# Reshaping a nanobody against a bacterial DNA ligase

The target is a bacterial DNA ligase, possibly a single domain of it: MEAYGVNMESKEQPLGSRFEGMTFVVTGTLPTLERKEAAALIEQQGGKVSGSVSKKTSMVLAGENAGSKLTKARELGIQVISEKELLDMLI

The starting binder is a nanobody (VHH): QVQLVESGGGLVQPGRSLRLSCAASGYDFEILVMAWYRQAPGKQRELVASISSSLGTRYADSVKGRFTISRDNGKNTVYLQMNSLKPEDTAVYYCNVIGYPYWGQGTQVTVSS

The site takes in the target's helical residues E37, L41, Q44, Q45, K84, L87, D88 and L90, along with Q13, P14, L15, R18, T32, L33, E34 and I91 in loops. It therefore offers both hydrophobic surface and charged or amide side chains. Numbering runs sequentially along each chain and follows no antibody scheme.

Every structure and effect described here comes from prediction, and binding was never measured. Each mutant is built on, and compared with, the best design so far, which we call the template.

## 1. Positions 52 and 54

We begin in CDR2 with S to N at position 52 and S to H at position 54. Both serines hydrogen-bond to the target's E37, and S54 adds a backbone bond to it while resting against E34. The mutant ranks far worse, with no reliable placement on the target. Larger side chains may disrupt the bonding around the carboxylate, though we cannot tell which replacement matters more.

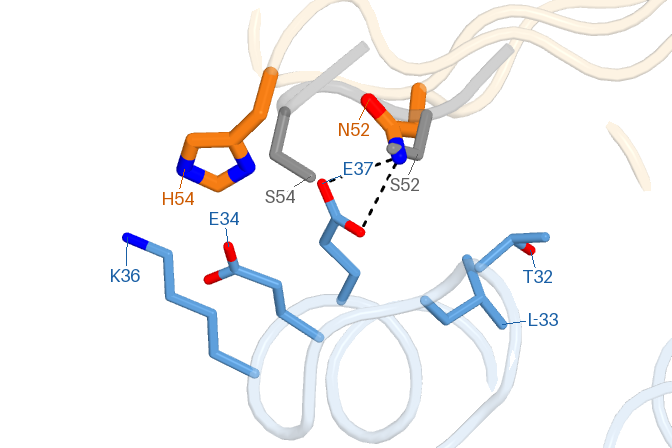
S to N at 52 and S to H at 54 near target E34 and E37, with old side chains gray, new ones orange and target residues blue. The close-ups each come from a single predicted structure, whose polar contacts are dashed; the description keeps to bonds found in a majority of the models.

## 2. Positions 27 and 56

Next come Y to E at position 27, in CDR1, and G to E at position 56, in CDR2. The tyrosine lies against the target's L15, while the glycine just grazes T32. This pair is predicted to impair binding severely, and the docking becomes uncertain. Glutamate is a poor partner for leucine, and two added negative charges may suit this acidic target badly.

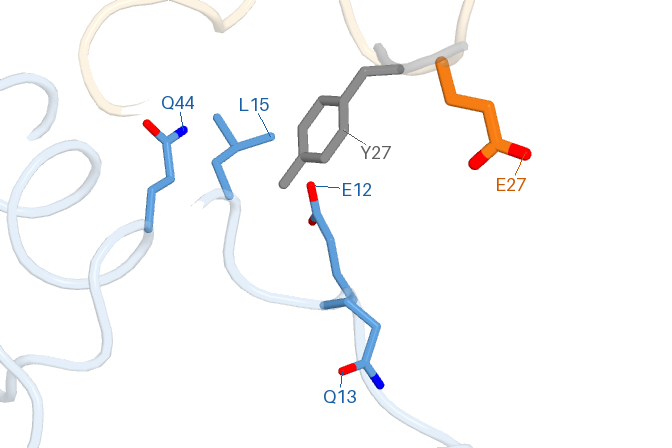
Y to E at 27, overlaid on the template's pose, near target E12, Q13 and L15.

## 3. Position 54

S to K at position 54 replaces a serine that holds the target's E37 through both side chain and backbone. The mutant scores below the template. Lysine keeps the backbone bond and lies along E34 and E37, but forms no salt bridge. A well-placed hydroxyl seems worth more here than a complementary charge.

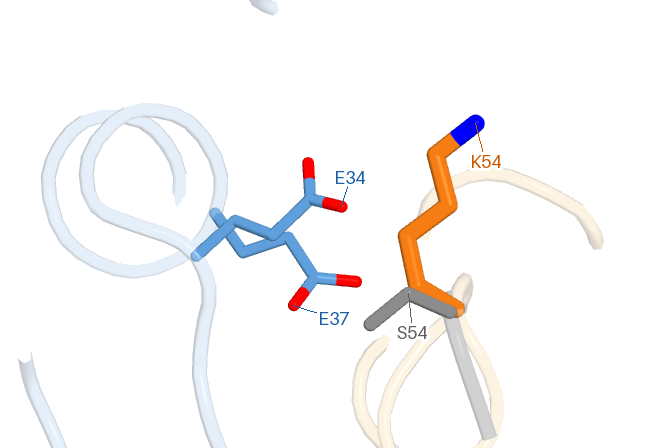
S to K at 54, beside target E34 and E37.

## 4. Positions 31 and 99

I to P at position 31 is paired with G to N at position 99. The isoleucine only brushes the target's Q44, whereas the CDR3 glycine uses its backbone to bond with Q45 and the backbone of L90. The ranking is essentially unchanged, so the template stays.

Proline makes no lasting contact, and asparagine bonds to the target's Q44, Q45 and L41 backbone. The nanobody shifts, however, parting its Y27 from L15, S52 from E37 and I98 from L87. Gains and losses appear to cancel.

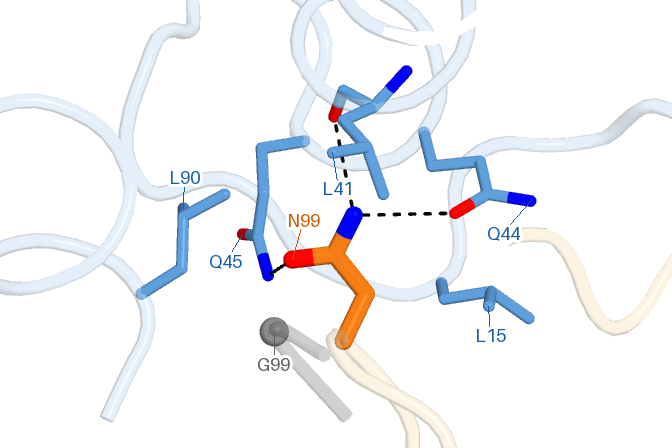
G to N at 99, among target L41, Q44, Q45 and L90.

## 5. Positions 52 and 55

Here the replacements are S to T at position 52, a hydrogen-bond partner of the target's E37, and L to G at position 55, which has no persistent contact. The combination is computed to be unfavorable.

Threonine settles against the target's T32 and L33 instead of bonding to E37. The binder's S53 loses its backbone bond to E37 and S54 leaves E34, although framework L47 reaches I91. Either the extra methyl or the more flexible glycine could be unsettling the loop.

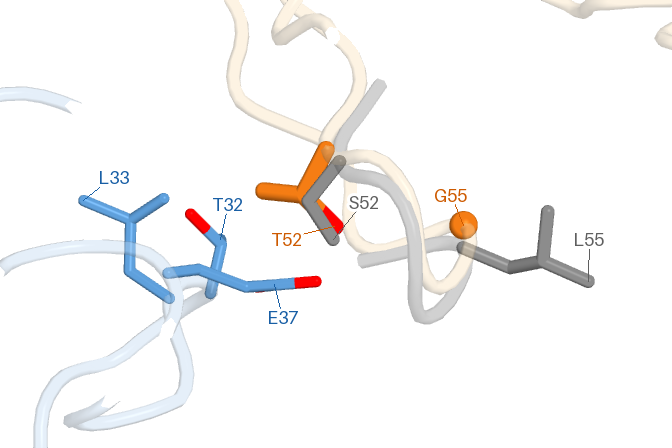
S to T at 52 and L to G at 55, near target T32, L33 and E37.

## 6. Position 53

The middle serine of CDR2 bonds to the target's E37 through side chain and backbone. With S to R at position 53, the mutant comes out level with the template and is not adopted.

Arginine hardly reaches E37, and the binder's S52 bond to it disappears, as does the packing of Y27 on L15 and I98 on L41. CDR1 seems to compensate: F29 meets the target's L15, L32 meets A40, and the E30 backbone bonds to Q44.

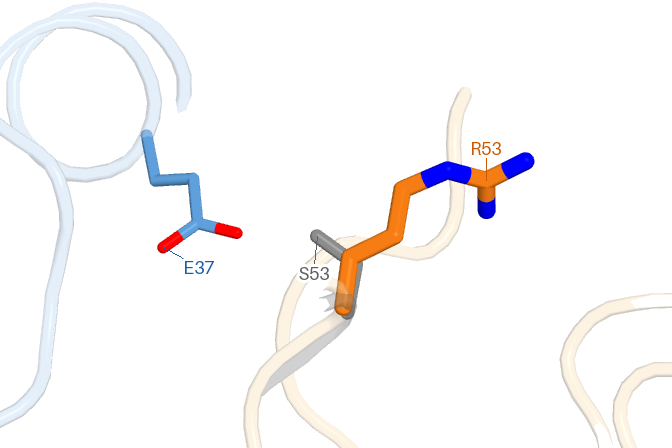
S to R at 53, beside target E37.

## 7. Position 52

S to K at position 52 exchanges a hydroxyl bonded to the target's E37 for a long, positive side chain. It ranks far worse, and the prediction cannot settle on a complex. Together with the asparagine and threonine mutants, this suggests a position fitted closely to serine.

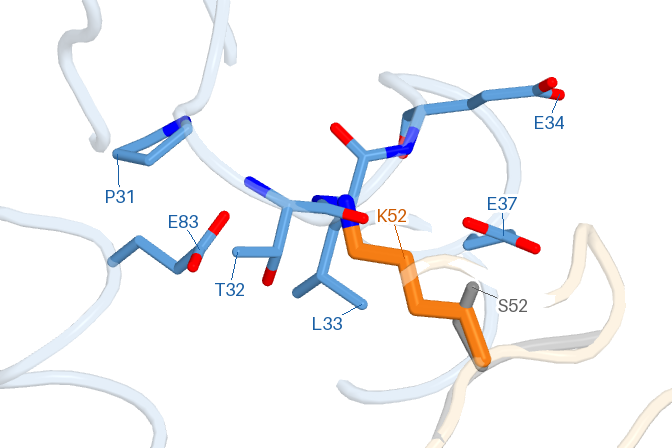
S to K at 52, overlaid on the template's pose, near target T32, L33, E34 and E37.

## 8. Position 33

V to Y at position 33 enlarges a CDR1 residue that sits on the target's L41. The mutant comes out behind in the prediction. Tyrosine spans the target's L33, L41 and L87, while the binder's Y27 gains a bond to the S10 backbone and R58 meets L87. Yet the binder's I98 loses L87, so the ring may be competing for surface that was already well covered.

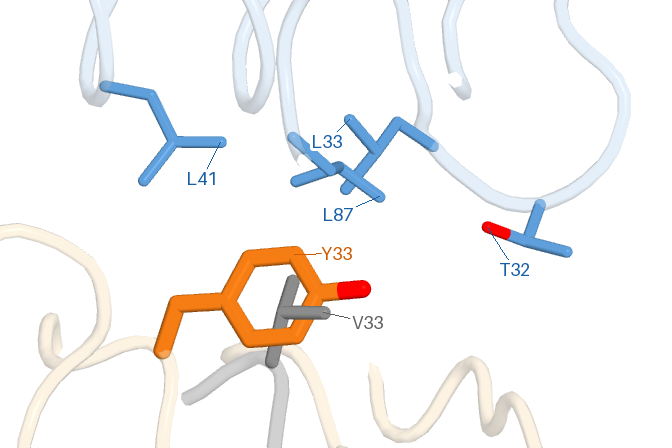
Y in place of V at 33, against target L33, L41 and L87.

## 9. Position 53

S to D at position 53 puts a carboxylate where serine bonds to the target's E37. This is computed to be strongly unfavorable, leaving no trustworthy pose. Repulsion between the two acids is the likely cause, particularly as arginine is tolerated here.

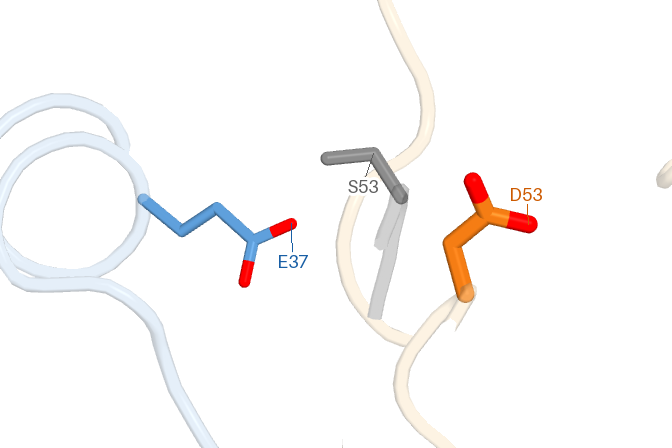
S to D at 53, with target E37.

## 10. Positions 58 and 99

This mutant combines R to N at position 58 with G to T at position 99. The arginine forms a salt bridge with the target's E83 and leans on K84, and the glycine backbone bonds to Q45 and L90. It scores far below the template and has no well-defined docking. A branched residue may obstruct the close backbone approach at 99, but the shorter side chain at 58 could also contribute.

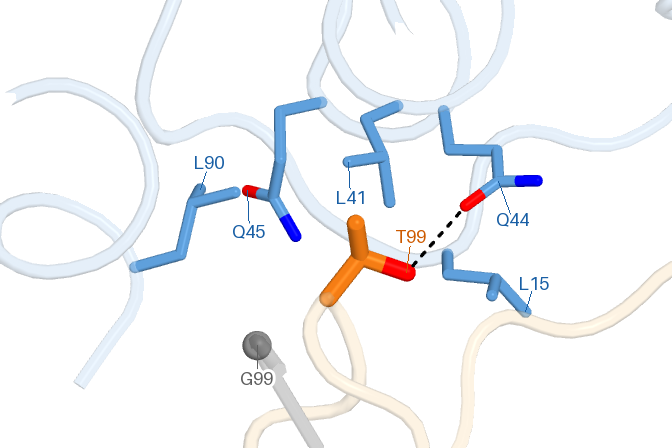
G to T at 99, near target L41, Q45 and L90.

## 11. Positions 98 and 99

I to M at position 98 and G to V at position 99 alter neighboring CDR3 residues. The isoleucine covers the target's L41, L87 and L90, beside the glycine's backbone bonds. Predicted binding is greatly impaired, with the nanobody's position left in doubt. Valine branches as threonine does and may meet the same difficulty, although methionine is not tested separately.

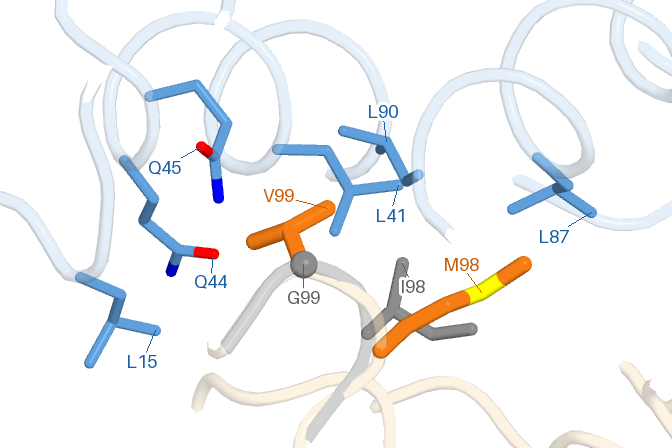
I to M at 98 and G to V at 99, overlaid on the template's pose, near target L41, Q45, L87 and L90.

## 12. Positions 33 and 99

V to A at position 33 trims a contact with the target's L41, and G to L at position 99 adds bulk where the backbone meets Q45 and L90. The pair ranks far worse and yields no convincing complex. Lost hydrophobic contact, crowding at 99, or both could be responsible.

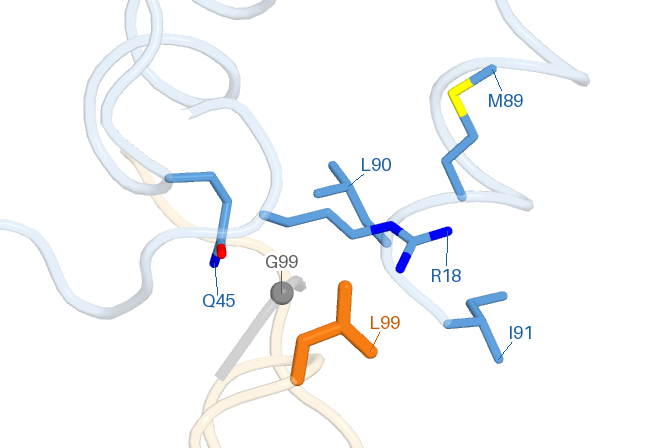
G to L at 99, near target Q45, L90 and I91.

## 13. Positions 53 and 54

S to L at position 53 and S to I at position 54 replace two hydroxyls bonded to the target's E37. The mutant falls far behind in the prediction, without a dependable binding mode. Hydrocarbon side chains would probably shield the carboxylate from water while offering it no hydrogen bonds.

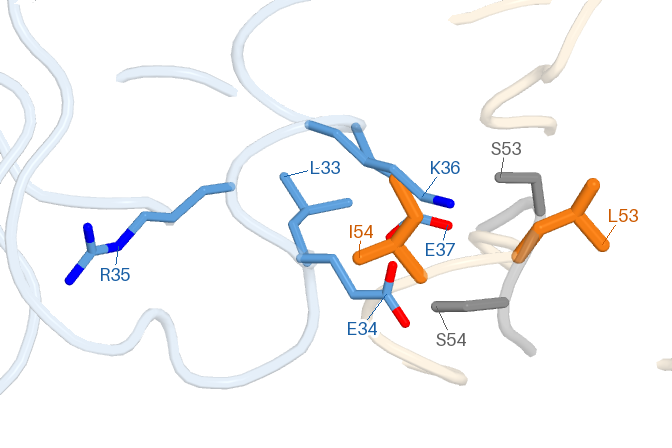
S to L at 53 and S to I at 54, overlaid on the template's pose, near target E34, K36 and E37.

## 14. Position 58

R to Y at position 58 replaces the arginine that pairs with the target's E83 and touches K84. This is predicted to improve binding, and the mutant becomes the template. The salt bridge is gone, and tyrosine lies against the target's L87. Covering that leucine plausibly repays more than an ion pair that must compete with water.

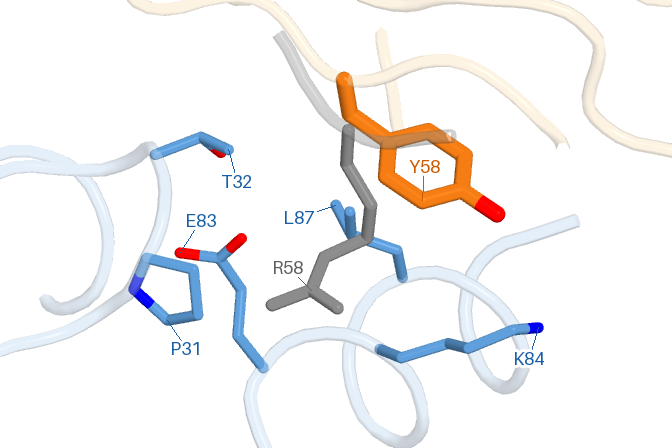
R to Y at 58, near target E83, K84 and L87.

## 15. Position 99

On the template carrying Y58, G to H at position 99 adds a ring to the residue whose backbone bonds to the target's Q45 and L90. The mutant scores far below that template and cannot be placed with confidence. This lone replacement supports the idea that space is tight. Asparagine is accommodated, but in a shifted pose with new hydrogen bonds.

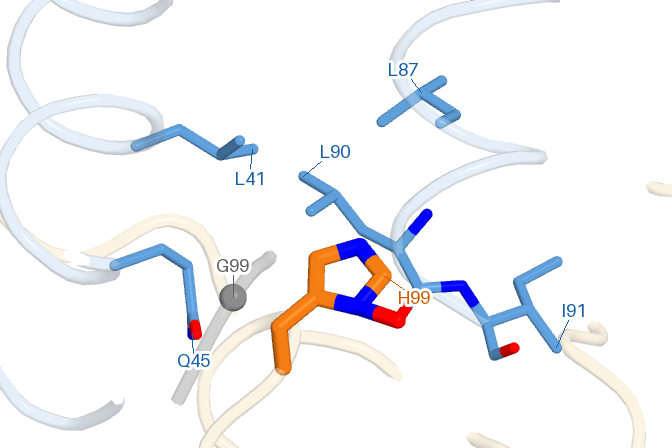
G to H at 99, near target Q45, L90 and I91.

## 16. Positions 52 and 56

S to T at position 52 now accompanies G to K at position 56. The serine bonds to the target's E37, and the glycine skims T32. The result is computed to be very unfavorable.

Lysine rests on T32, but threonine makes only glancing contacts. The pose moves, separating the binder's V33 from the target's L33 and S54 from E34. Both threonine mutants lose the bond from 52 to E37, which is probably part of the cost.

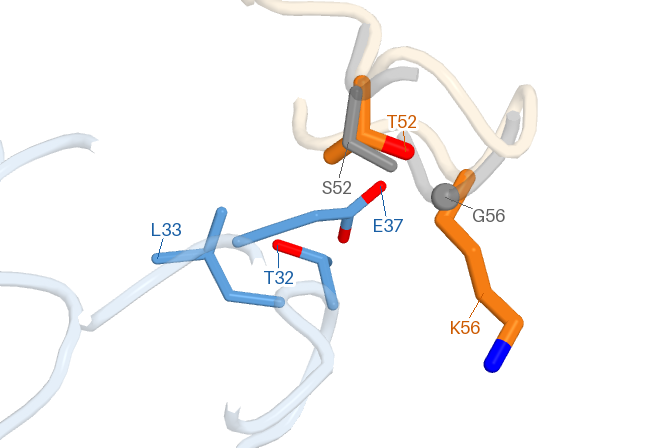
S to T at 52 and G to K at 56, near target T32, L33 and E37.

## 17. Positions 32 and 97

L to N at position 32, in CDR1, comes with V to Y at position 97, in CDR3. Both original residues lie at the fringe of the target's L15, and the leucine also brushes Q44. The mutant ranks better, so both replacements are carried forward.

Asparagine hydrogen-bonds to Q44, a natural pairing of amides, while tyrosine has no consistent target contact. The new bond is an appealing explanation, but an indirect effect of tyrosine cannot be excluded.

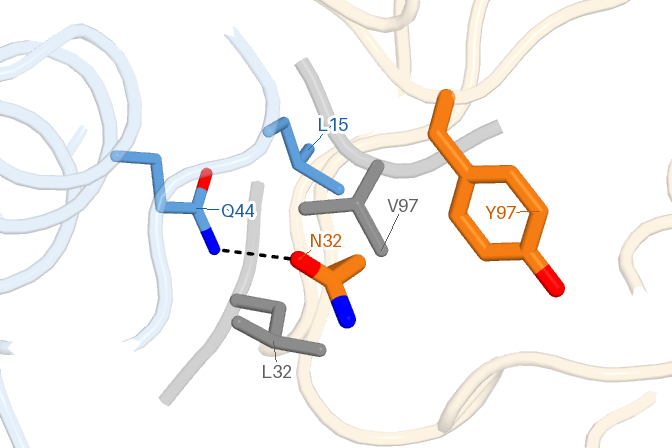
L to N at 32 and V to Y at 97, with target L15 and Q44.

## 18. Positions 53 and 98

We now take S to Q at position 53 and I to V at position 98. In this template the serine side chain bonds to the target's E37, and the isoleucine touches L41, L87 and L90. The pair comes out ahead in the prediction and forms the new template.

Glutamine bonds to E37 through its backbone. Valine keeps L41 and L90 but gives up L87, and the binder's Y100 leaves L15. These contacts do not explain the gain, and neither replacement can be credited alone.

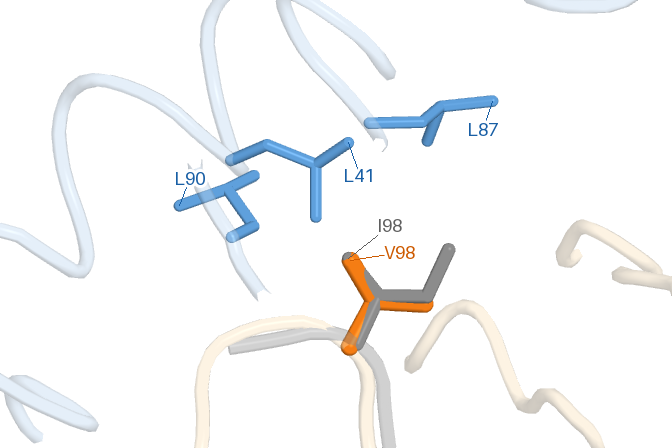
I to V at 98, near target L41, L87 and L90.

## 19. Position 56

G to K at position 56 is made on its own, where glycine lightly touches the target's T32. The mutant ranks worse. Lysine lies against T32, the binder's V33 moves from the target's L41 to L33, and Y100 regains L15. Meanwhile the binder's N32 loses its bond to Q44 and Y27 leaves Q13. A long side chain here may disturb the seating of CDR1.

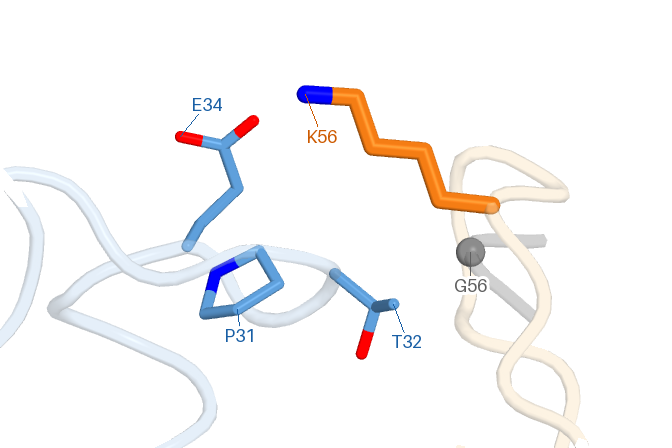
G to K at 56, near target P31, T32 and E34.

## What the predictions favor

The best design is mutant 18, which ranks far above the start and has a confidently predicted interface: QVQLVESGGGLVQPGRSLRLSCAASGYDFEINVMAWYRQAPGKQRELVASISQSLGTYYADSVKGRFTISRDNGKNTVYLQMNSLKPEDTAVYYCNYVGYPYWGQGTQVTVSS

It carries N32, Q53, Y58, Y97 and V98.

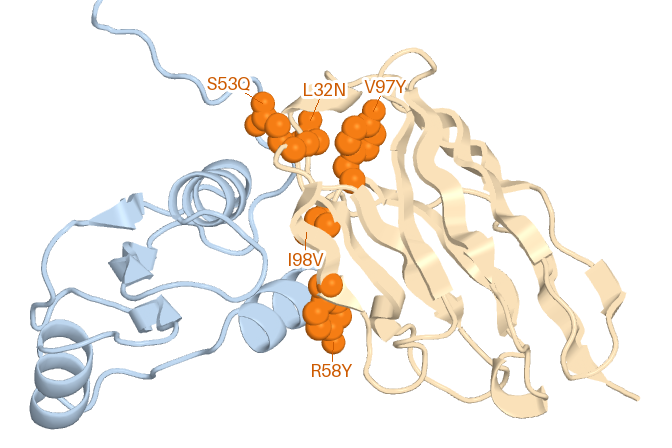
The final complex, with the target pale blue, the binder pale orange and side chains that differ from the start as orange spheres.

The predictions favor a hydrogen-bonding CDR2 around the target's E37, with serines at binder positions 52 and 54. Position 53 is more permissive, accepting arginine or, alongside V98, glutamine. An acid there, or a hydrophobic pair at 53 and 54, is best avoided. Adding lysine near the target's acids fares badly at 52, 54 and 56, and glycine remains the preferred residue at 56.

The target's L41, L87 and L90 are best served by compact hydrophobic residues at binder positions 33 and 98, with tyrosine at 58 covering L87. That tyrosine is the only improvement traced to a single replacement. Glycine at 99 lets the backbone bond to the target's Q45 and L90. Asparagine merely breaks even there, and every mutant with a branched or bulkier residue at 99 ranks far worse.

At the edges, the favored design sets its Y27 against the target's Q13 and L15, and offers the N32 amide to Q44. Framework Y37, R45 and W103 gather around the target's I91, with L47 on L87. Extra contacts from a larger side chain tend not to pay when they displace these existing interactions.